# Fitting a helical minibinder to an adenylate kinase

How can a small helical protein grip a surface where charged side chains lie beside aromatic rings and exposed backbone? Charges need partners, nonpolar groups need cover, and any polar group that gives up its water needs a new hydrogen bond. The surface here belongs to adenylate kinase from unclassified Candidatus Saccharibacteria, and the binder has 70 residues. All structures and binding outcomes below are computed predictions, with no measured affinities behind them.

Target sequence: MQNIIWVFGMSAVGKDTFCRYMLDKPSSELLTKLNLTAKKISFSDLSLITGTYTGDPAVNDRLGIPQEVESLLRNNDAVLIKWQYIDMSMGIFEQVSKTNPHAQISIILLRADDPIVASRLLNKKWWQRMHAQDDPNQNVQLEKKMVQDEMEKLKDAYPVTIVDSKPDYNFT

Starting binder: PSREEQVLDEQERRLNAGVARVKANPGNPKAVMAEALAELRAFALELIDGGYLTSDDMDQFLLLARRRAS

Modelled complex:
């Protein structure tokens, strides 16, 4: 069974670290929570190629996004695709689904405590430069709201599993 | 200015230019946004290759551009 897994989460929640964790040695408890109990599930990760996609299907096609997912699924049981809370998720999910009609689609929503996320953002020089007049806690609340709104749109169409990102990048 | 400050200046300049381009084209906002974001992404990938950004930083940069252009 082929799986397309969208990894959602606000900025600085640990999406890159999570994807590396899944590629290396995910716990049996987490695999059970995700309904991925096959003894040897191989994962691939698209996050380094795409980052945040556009909401325009023509641009996504020009970038080769659906074709890259198809290619990764030829050699792996699952593709992890990092995605942020932009309001075009349904379009890209449908576009990728059409080119991969036998794959199951699911969502992992990564969460972390607000102070952890705020602290991580404050350690970023470019973030401080671009948000010099902003309260990092306000930005966390804004992004949290945007993710929540996007999840409300998606939760009836796709199964969602919530995964907590701990301060030491322990995922449960 | 240091090399890191030069990179931050260029990053900010490109961000502002992309935002301005989107705002100047209200009759075709989704297509212009998509093109602006694609250009910012290409630049951010160069910065990742140069060691100035991580992939998470690129995601945040593109999100900021989208929010300011909206």
């Amino acid at each position: 069974m082929q799986n397309i897994i969208w990894v959602f989460g606000m900025s600085a929640v640990g999406k890159d670290t999570f994807c590396r964790y899944m590629l290396d040695k995910p716990s049996s408890e987490l695999l059970t929570k995700l309904n991925l109990t096959a003894k040897k599930i191989s994962f691939s990760d698209l996050s380094l190629i795409t980052g945040t996609y556009t909401g325009d299907p023509a641009v996504n096609d020009r970038l080769g996004i659906p074709q890259e997912v198809e290619s990764l699924l030829r050699n792996n049981d699952a593709v992890l695709i990092k995605w942020q809370y932009i309001d075009m998720s349904m379009g890209i999910f449908e576009q990728v689904s059409k080119t991969n009609p036998h794959a199951q689609i699911s969502i992992i929503l990564l969460r972390a405590d607000d102070p952890i996320v705020a602290s991580r953002l404050l350690n970023k020089k470019w973030w401080q430069r671009m948000h010099a007049q902003d309260d990092p806690n306000q930005n966390v609340q804004l992004e949290k709201k945007m993710v929540q709104d996007e999840m409300e749109k998606l939760k009836d169409a796709y199964p969602v599993t919530i995964v907590d990102s701990k301060p030491d990048y322990n995922f449960t | 200015p240091s090399r890191e400050e030069q990179v931050l200046d260029e990053q900010e300049r490109r961000l502002n230019a992309g935002v301005a381009r989107v705002k100047a084209n209200p009759g075709n906002p989704k297509a212009v946004m998509a093109e602006a974001l694609a250009e910012l992404r290409a630049f951010a990938l160069e910065l990742i290759d140069g060691g100035y950004l991580t992939s998470d930083d690129m995601d945040q940069f593109l999100l900021l551009a989208r929010r300011r252009a909206s």

Each variant is made from the running best, initially the starting binder, and compared with it. Replacements are always in the binder.

## Helix 2 and the surrounding contacts

Q: What happens when Q11K, R41D and D57N are made together, one in each helix?

A: The variant ranks far worse. In the starting binder, Gln11 rests on target Met130, Arg41 hydrogen-bonds to the backbone of target Thr50, and Asp57 forms a salt bridge with target Lys124 and a hydrogen bond with target Trp126. Aspartate cannot donate arginine's hydrogen bond, and asparagine lacks the charge for a salt bridge. The variant has no reliable docked structure, and no single replacement can be blamed.

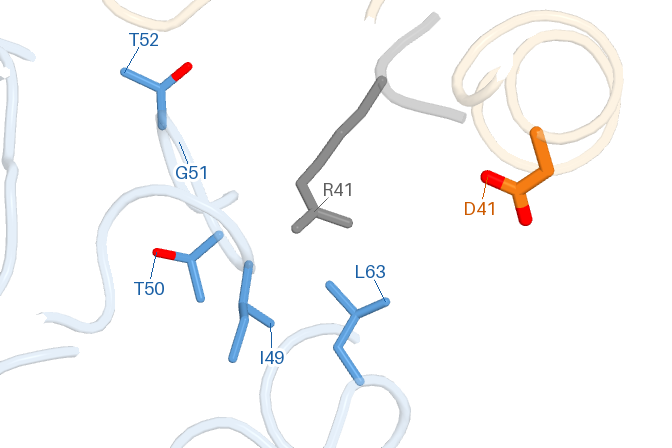
R41D, laid onto the earlier pose near target Ile49, Thr50 and Gly51, with the old side chain gray, the new one orange and target residues blue. In every panel, a dashed line is a polar contact in that particular model; a bond that most other predictions lack is treated as absent in the text.

Q: How does L63F, in helix 3, fare?

A: It is predicted to diminish binding. Binder Leu63 lies against target Glu143. A rigid phenyl ring may fit that space less well, though the variant's placement is too uncertain to tell.

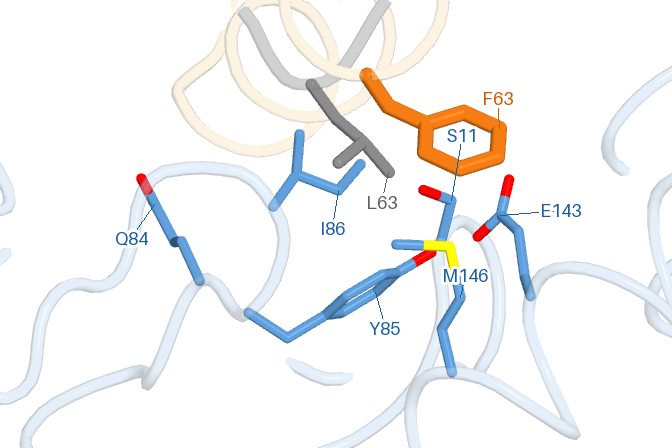
L63F among target Gln84, Tyr85, Ile86, Glu143 and Met146.

Q: What does A42E do in helix 2?

A: This variant ranks worse, and its position on the target is uncertain. Binder Ala42 has no consistent contact with the target, so the contacts do not explain the result.

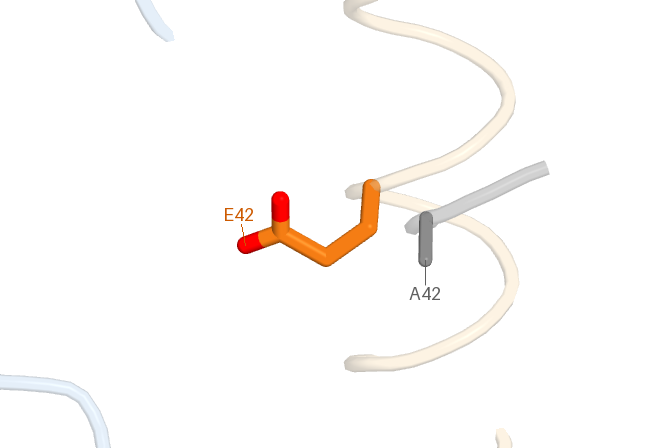
A42E, with no target residue close enough to be drawn.

Q: What about R41L, on its own?

A: It is predicted to be very harmful, and no dependable complex emerges. Leucine could offer nonpolar contact with target Thr50, but it is shorter than arginine and cannot hydrogen-bond to the backbone there. That suggests binder position 41 needs arginine's reach, its hydrogen-bond donors or both.

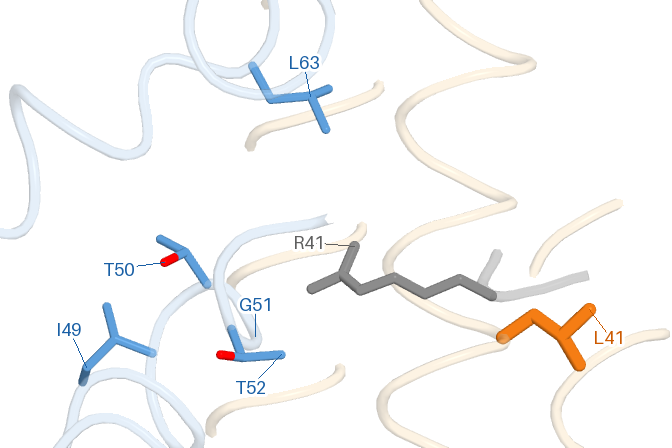
R41L beside target Ile49, Thr50, Gly51 and Thr52.

Q: How does R41Y perform alongside S55W and R66K in helix 3?

A: The variant ranks far worse, with no settled binding mode. Besides removing binder Arg41, it swaps the Ser55 hydroxyl, which bonds to target Lys82, for a bulky indole. Lysine at binder position 66 keeps the charge that pairs with target Asp87, but may lie differently on target Ile86 and Met88. These effects cannot be separated.

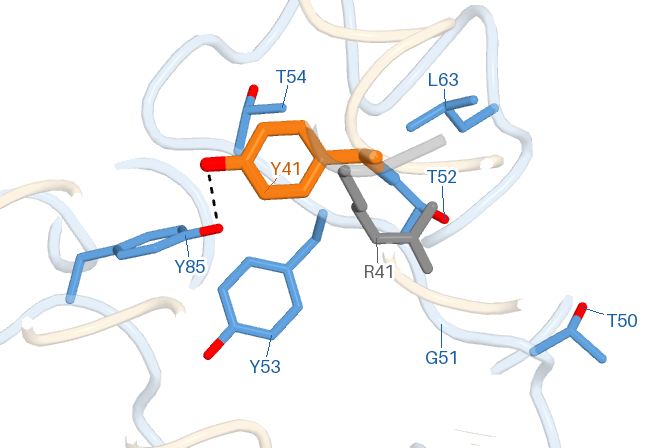
R41Y near target Thr50, Gly51, Thr52, Tyr53 and Tyr85.

Q: What follows from E12I in helix 1, with S55D and D56V in helix 3?

A: Together they are predicted to diminish binding sharply. Binder Glu12 and Asp56 form salt bridges with target Arg129 and Lys124, respectively, which isoleucine and valine cannot do. The new Asp55 could in principle pair with target Lys82, but there is no trustworthy pose to show it. The starting binder remains the running best.

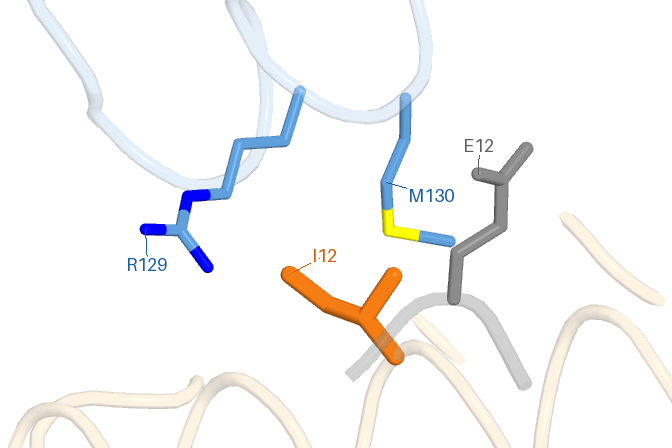
E12I next to target Arg129 and Met130.

## Helix 3 and the target's Met130 patch

Q: What is the effect of Q11L in helix 1, with R66H and R67Y near the end of helix 3?

A: The combination is predicted to boost binding, and all three replacements pass into the running best. Binder Leu11 keeps the contact with target Met130, now with a nonpolar side chain that should suit methionine. Binder His66 only grazes target Ile86 and Met88, and the salt bridge to target Asp87 is gone.

Binder Tyr67 gives up arginine's hydrogen bond to target Asn139 and salt bridge to Glu143, and lies against target Leu142 and Met146. Elsewhere, binder Ala34 loses touch with target Val59. Better nonpolar contact may outweigh these losses, but this variant alone cannot assign the credit.

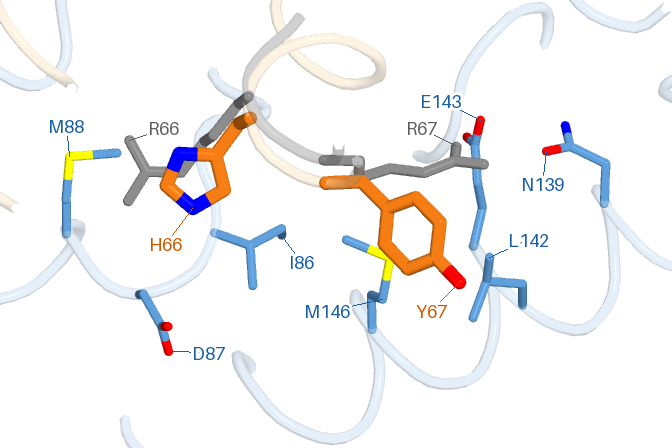
R67Y and R66H with target Ile86, Asp87, Met88, Asn139, Leu142, Glu143 and Met146.

Q: How does Q60V, within helix 3, compare?

A: It ranks far worse and cannot be placed reliably. Binder Gln60 fits against target Ser11, Trp126 and Trp127. Valine removes the polar group and branches close to the backbone, which helices tend to disfavor. Either change could be responsible.

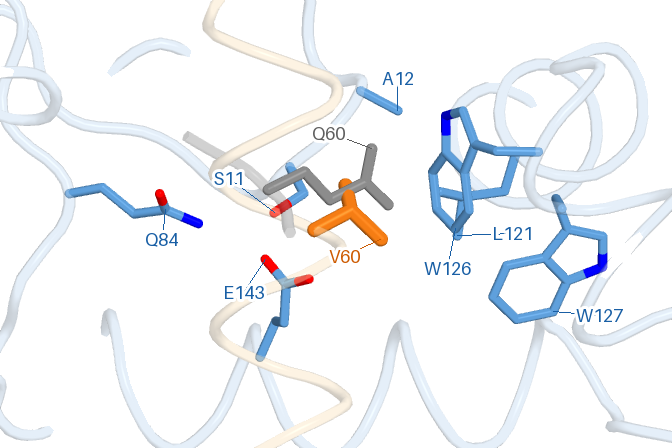
Q60V among target Ser11, Gln84, Trp126 and Trp127.

Q: And L64A, one turn farther along?

A: This replacement is predicted to be very harmful. Binder Leu64 covers target Met130 and His131, which alanine's methyl group probably cannot reach. Lost nonpolar contact is a likely cause, although the variant gives no firm pose to confirm it.

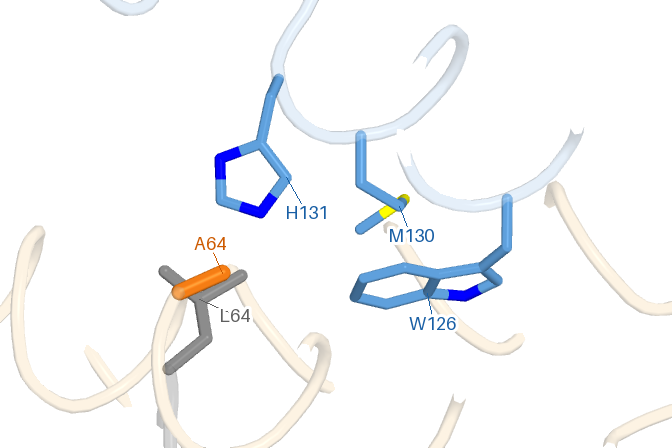
L64A facing target Trp126, Met130 and His131.

Q: What do L11V, D57I and H66V do together?

A: They are predicted to diminish binding greatly, leaving the docking unresolved. Valine shortens binder position 11 beside target Met130, while binder His66 has little contact to lose. Isoleucine at 57 can form neither the salt bridge to target Lys124 nor the hydrogen bond to Trp126. That is a plausible cost, but all three also put beta-branched residues into helices.

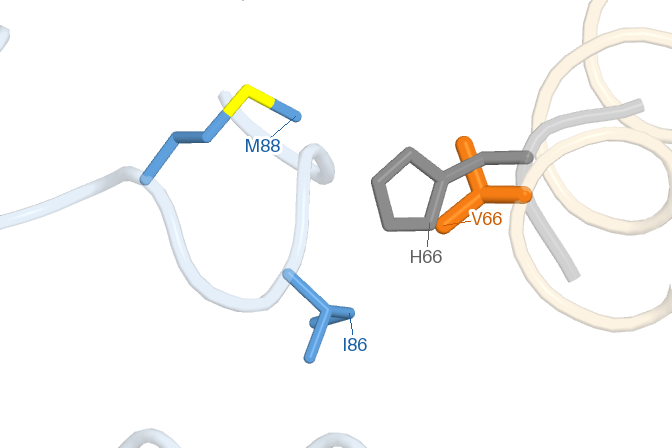
H66V, laid onto the earlier pose, near target Ile86 and Met88.

## The loop and the leucines facing aromatic rings

Q: How does L53I fare in the loop before helix 3?

A: The variant ranks far worse, without a credible pose. Binder Leu53 sits against target Trp126. Isoleucine has the same size and a similar oily character, so the result suggests that shape matters, either against the ring or for the loop's own conformation.

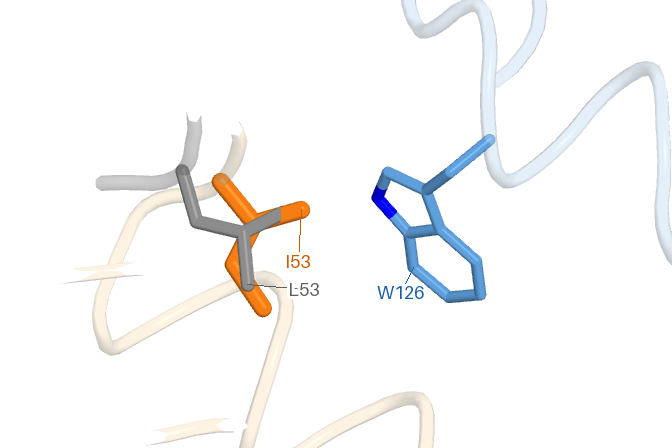
L53I beside target Trp126.

Q: What about L53R at the same position?

A: It is predicted to be very harmful and also leaves the pose uncertain. Arginine can stack on tryptophan, but it brings a long, charged side chain to target Trp126. Taken with the isoleucine result, this points to a preference for leucine's particular fit.

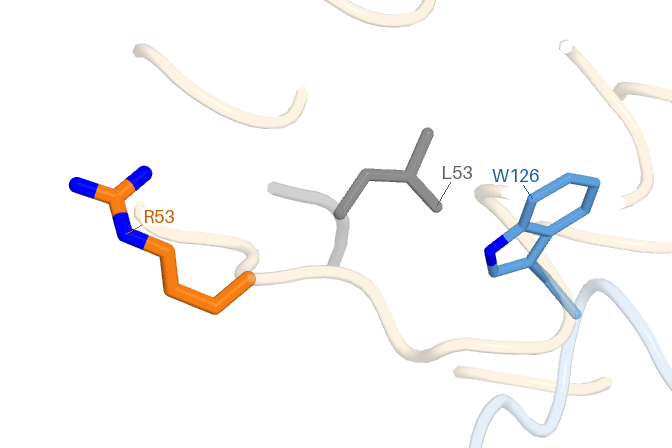
L53R, laid onto the earlier pose, next to target Trp126.

Q: What does L62N do in helix 3?

A: Predicted binding is greatly diminished, and the binder finds no well-defined position. Binder Leu62 leans on target Tyr85. Asparagine would cover that ring less well, is costly to strip of water and favors helices less, any of which might contribute.

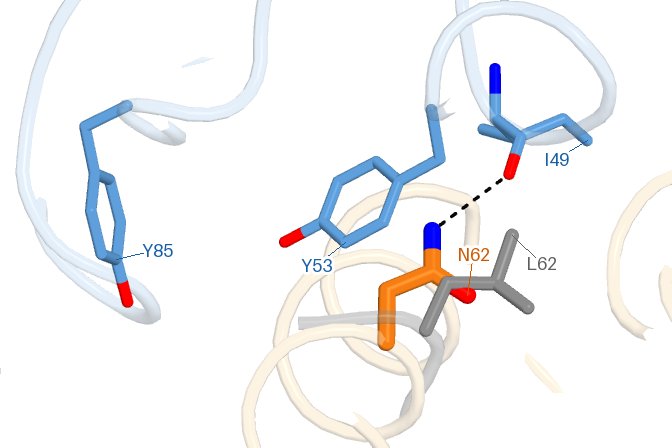
L62N near target Ile49, Tyr53 and Tyr85.

## The two ends of helix 3

Q: What happens with Y67R, which restores the starting residue?

A: It is predicted to be helpful and joins the running best. Binder Tyr67 touches target Leu142 and Met146, whereas Arg67 here touches only Leu142. Elsewhere, binder Arg41 regains its hydrogen bond to the backbone of target Thr50, while binder Asp59 loses its salt bridge to target Lys82. These mixed changes do not clearly explain the gain. The reversal does suggest that the earlier improvement comes from Q11L, R66H or both.

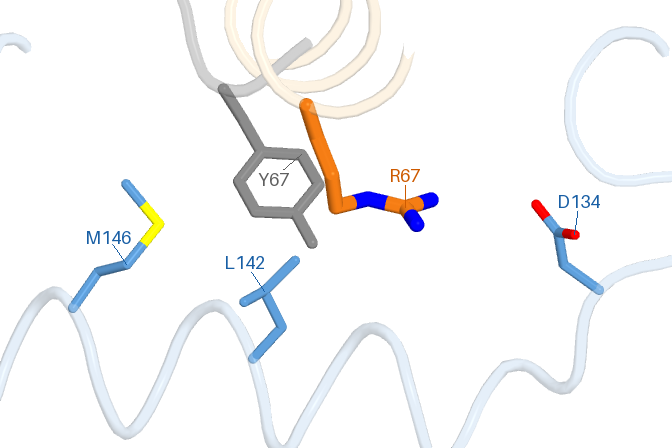
Y67R with target Asp134, Leu142 and Met146.

Q: How do E5D in helix 1 and D56F and F61W in helix 3 perform?

A: This variant ranks far worse and has no convincing pose. In the running best, binder Glu5 just brushes target Arg129, binder Asp56 lightly touches target Lys15, Lys82 and Gln84, and binder Phe61 rests on target Trp126. Larger side chains at 56 and 61 might crowd the interface, but neither is tested alone.

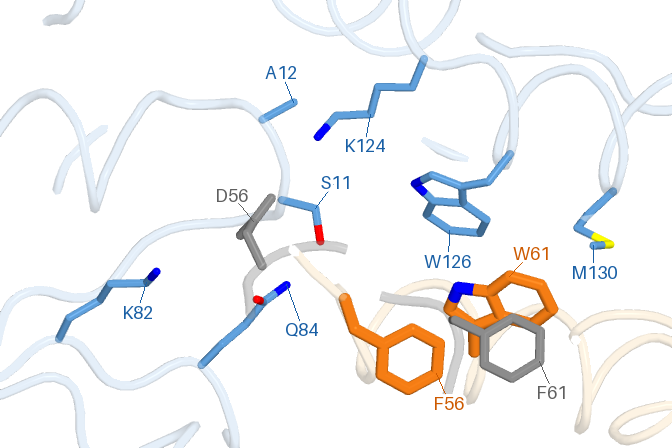
D56F and F61W, laid onto the earlier pose, with target Lys82, Gln84, Lys124, Trp126 and Met130.

Q: What results from D9I in helix 1, with D56Y and D57E?

A: The set is predicted to be very harmful, and its docking is unclear. Isoleucine cannot keep the salt bridge from binder Asp9 to target Arg129, and tyrosine removes a negative charge near target lysines. Glutamate keeps the charge at binder position 57, but its extra length could misalign the bonds to target Lys124 and Trp126. The individual costs are unknown.

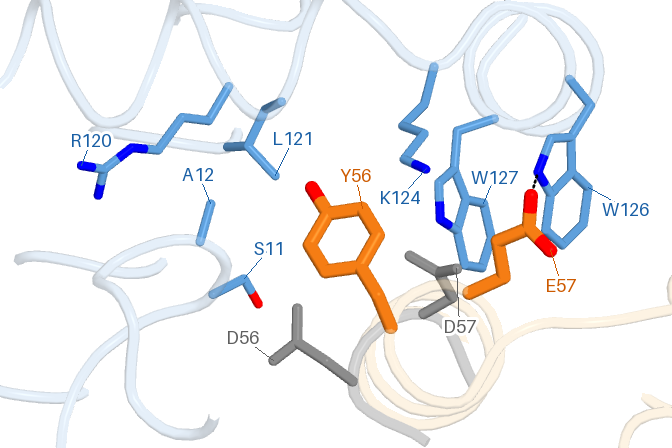
D56Y and D57E near target Ser11, Arg120, Lys124, Trp126 and Trp127.

Q: What about L8K in helix 1, combined with D56W and L64M?

A: The variant ranks far worse, again with no dependable pose. Binder Leu8 lies on target Lys125 and Trp126, so lysine there could meet a like charge. Tryptophan adds bulk at binder position 56, and methionine offers a more flexible cover for target Met130 and His131 than Leu64 does. Any of the three could contribute.

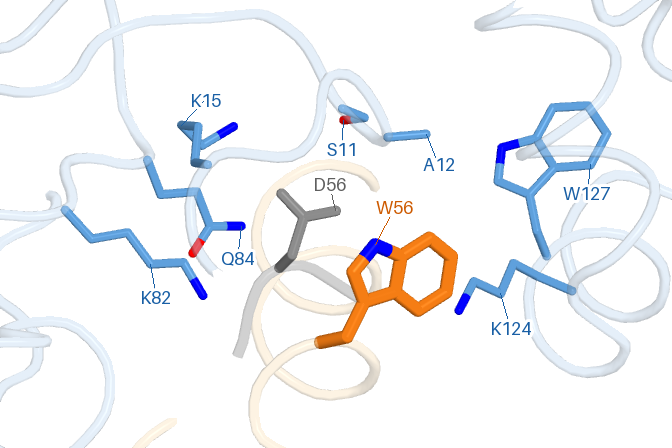
D56W among target Ser11, Lys15, Lys82, Gln84, Lys124 and Trp127.

Q: How does Q60S compare?

A: It is predicted to boost binding and is carried forward. In the running best, binder Gln60 touches target Ser11 and Trp126. Serine keeps the Trp126 contact and adds a hydrogen bond to Ser11. Elsewhere, binder Asp59 recovers its salt bridge with target Lys82, and binder Arg41 gains a hydrogen bond to the backbone of target Ile49. Since valine ranks far worse here, shortening alone seems insufficient; a small, unbranched, polar side chain may let the helix seat better.

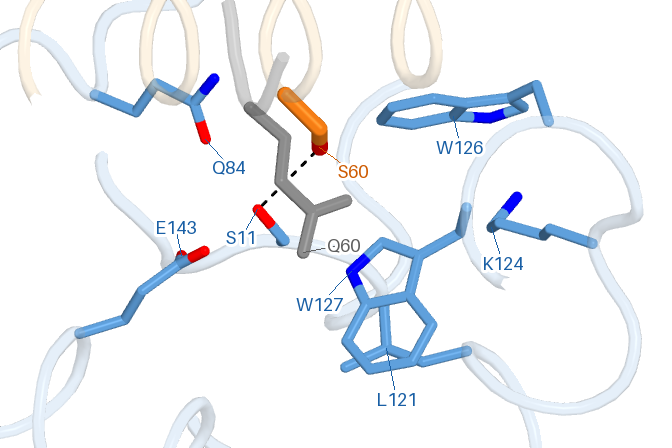
Q60S among target Ser11, Gln84, Lys124, Trp126 and Trp127.

## The whole interface

The best design overall carries Q11L, Q60S and R66H. It ranks far better than the starting binder, and its interface is predicted with confidence.

Final binder: PSREEQVLDELERRLNAGVARVKANPGNPKAVMAEALAELRAFALELIDGGYLTSDDMDSFLLLAHRRAS

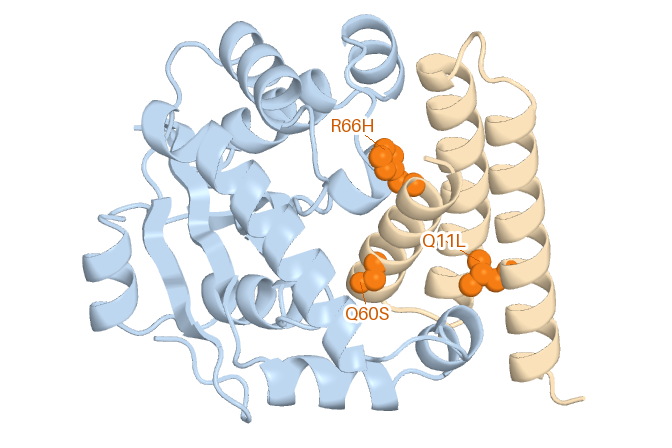
The final complex, with the target pale blue, the binder pale orange and the side chains that differ from the start as orange spheres.

The predictions favor close-fitting nonpolar side chains around target Trp126, Met130 and His131, supplied by binder Leu8, Leu11, Leu53, Phe61 and Leu64. Single replacements support leucine at binder positions 53 and 64, and also at 62 and 63, which in the final model meet target Gly51 and Glu143.

They also favor specific polar groups on the binder: arginine at 41 for the target backbone at Leu48 and Ile49, serine at 60 for target Ser11, and arginine over tyrosine at 67, where it ends up bonding to target Asn139. Binder acids match the target's positive charges, with Glu4 at Lys125, Asp9 and Glu12 at Arg129, Asp56 and Asp59 at Lys82, and Asp57 at Lys124. None of these acids is replaced alone, so their individual importance is less certain.

The predictions argue against removing binder Arg41, placing valine at 60 or glutamate at 42, and changing the leucines at 53, 62, 63 and 64 in the ways tried. Aromatic side chains at 56 also warrant caution, though that evidence comes only from combined replacements.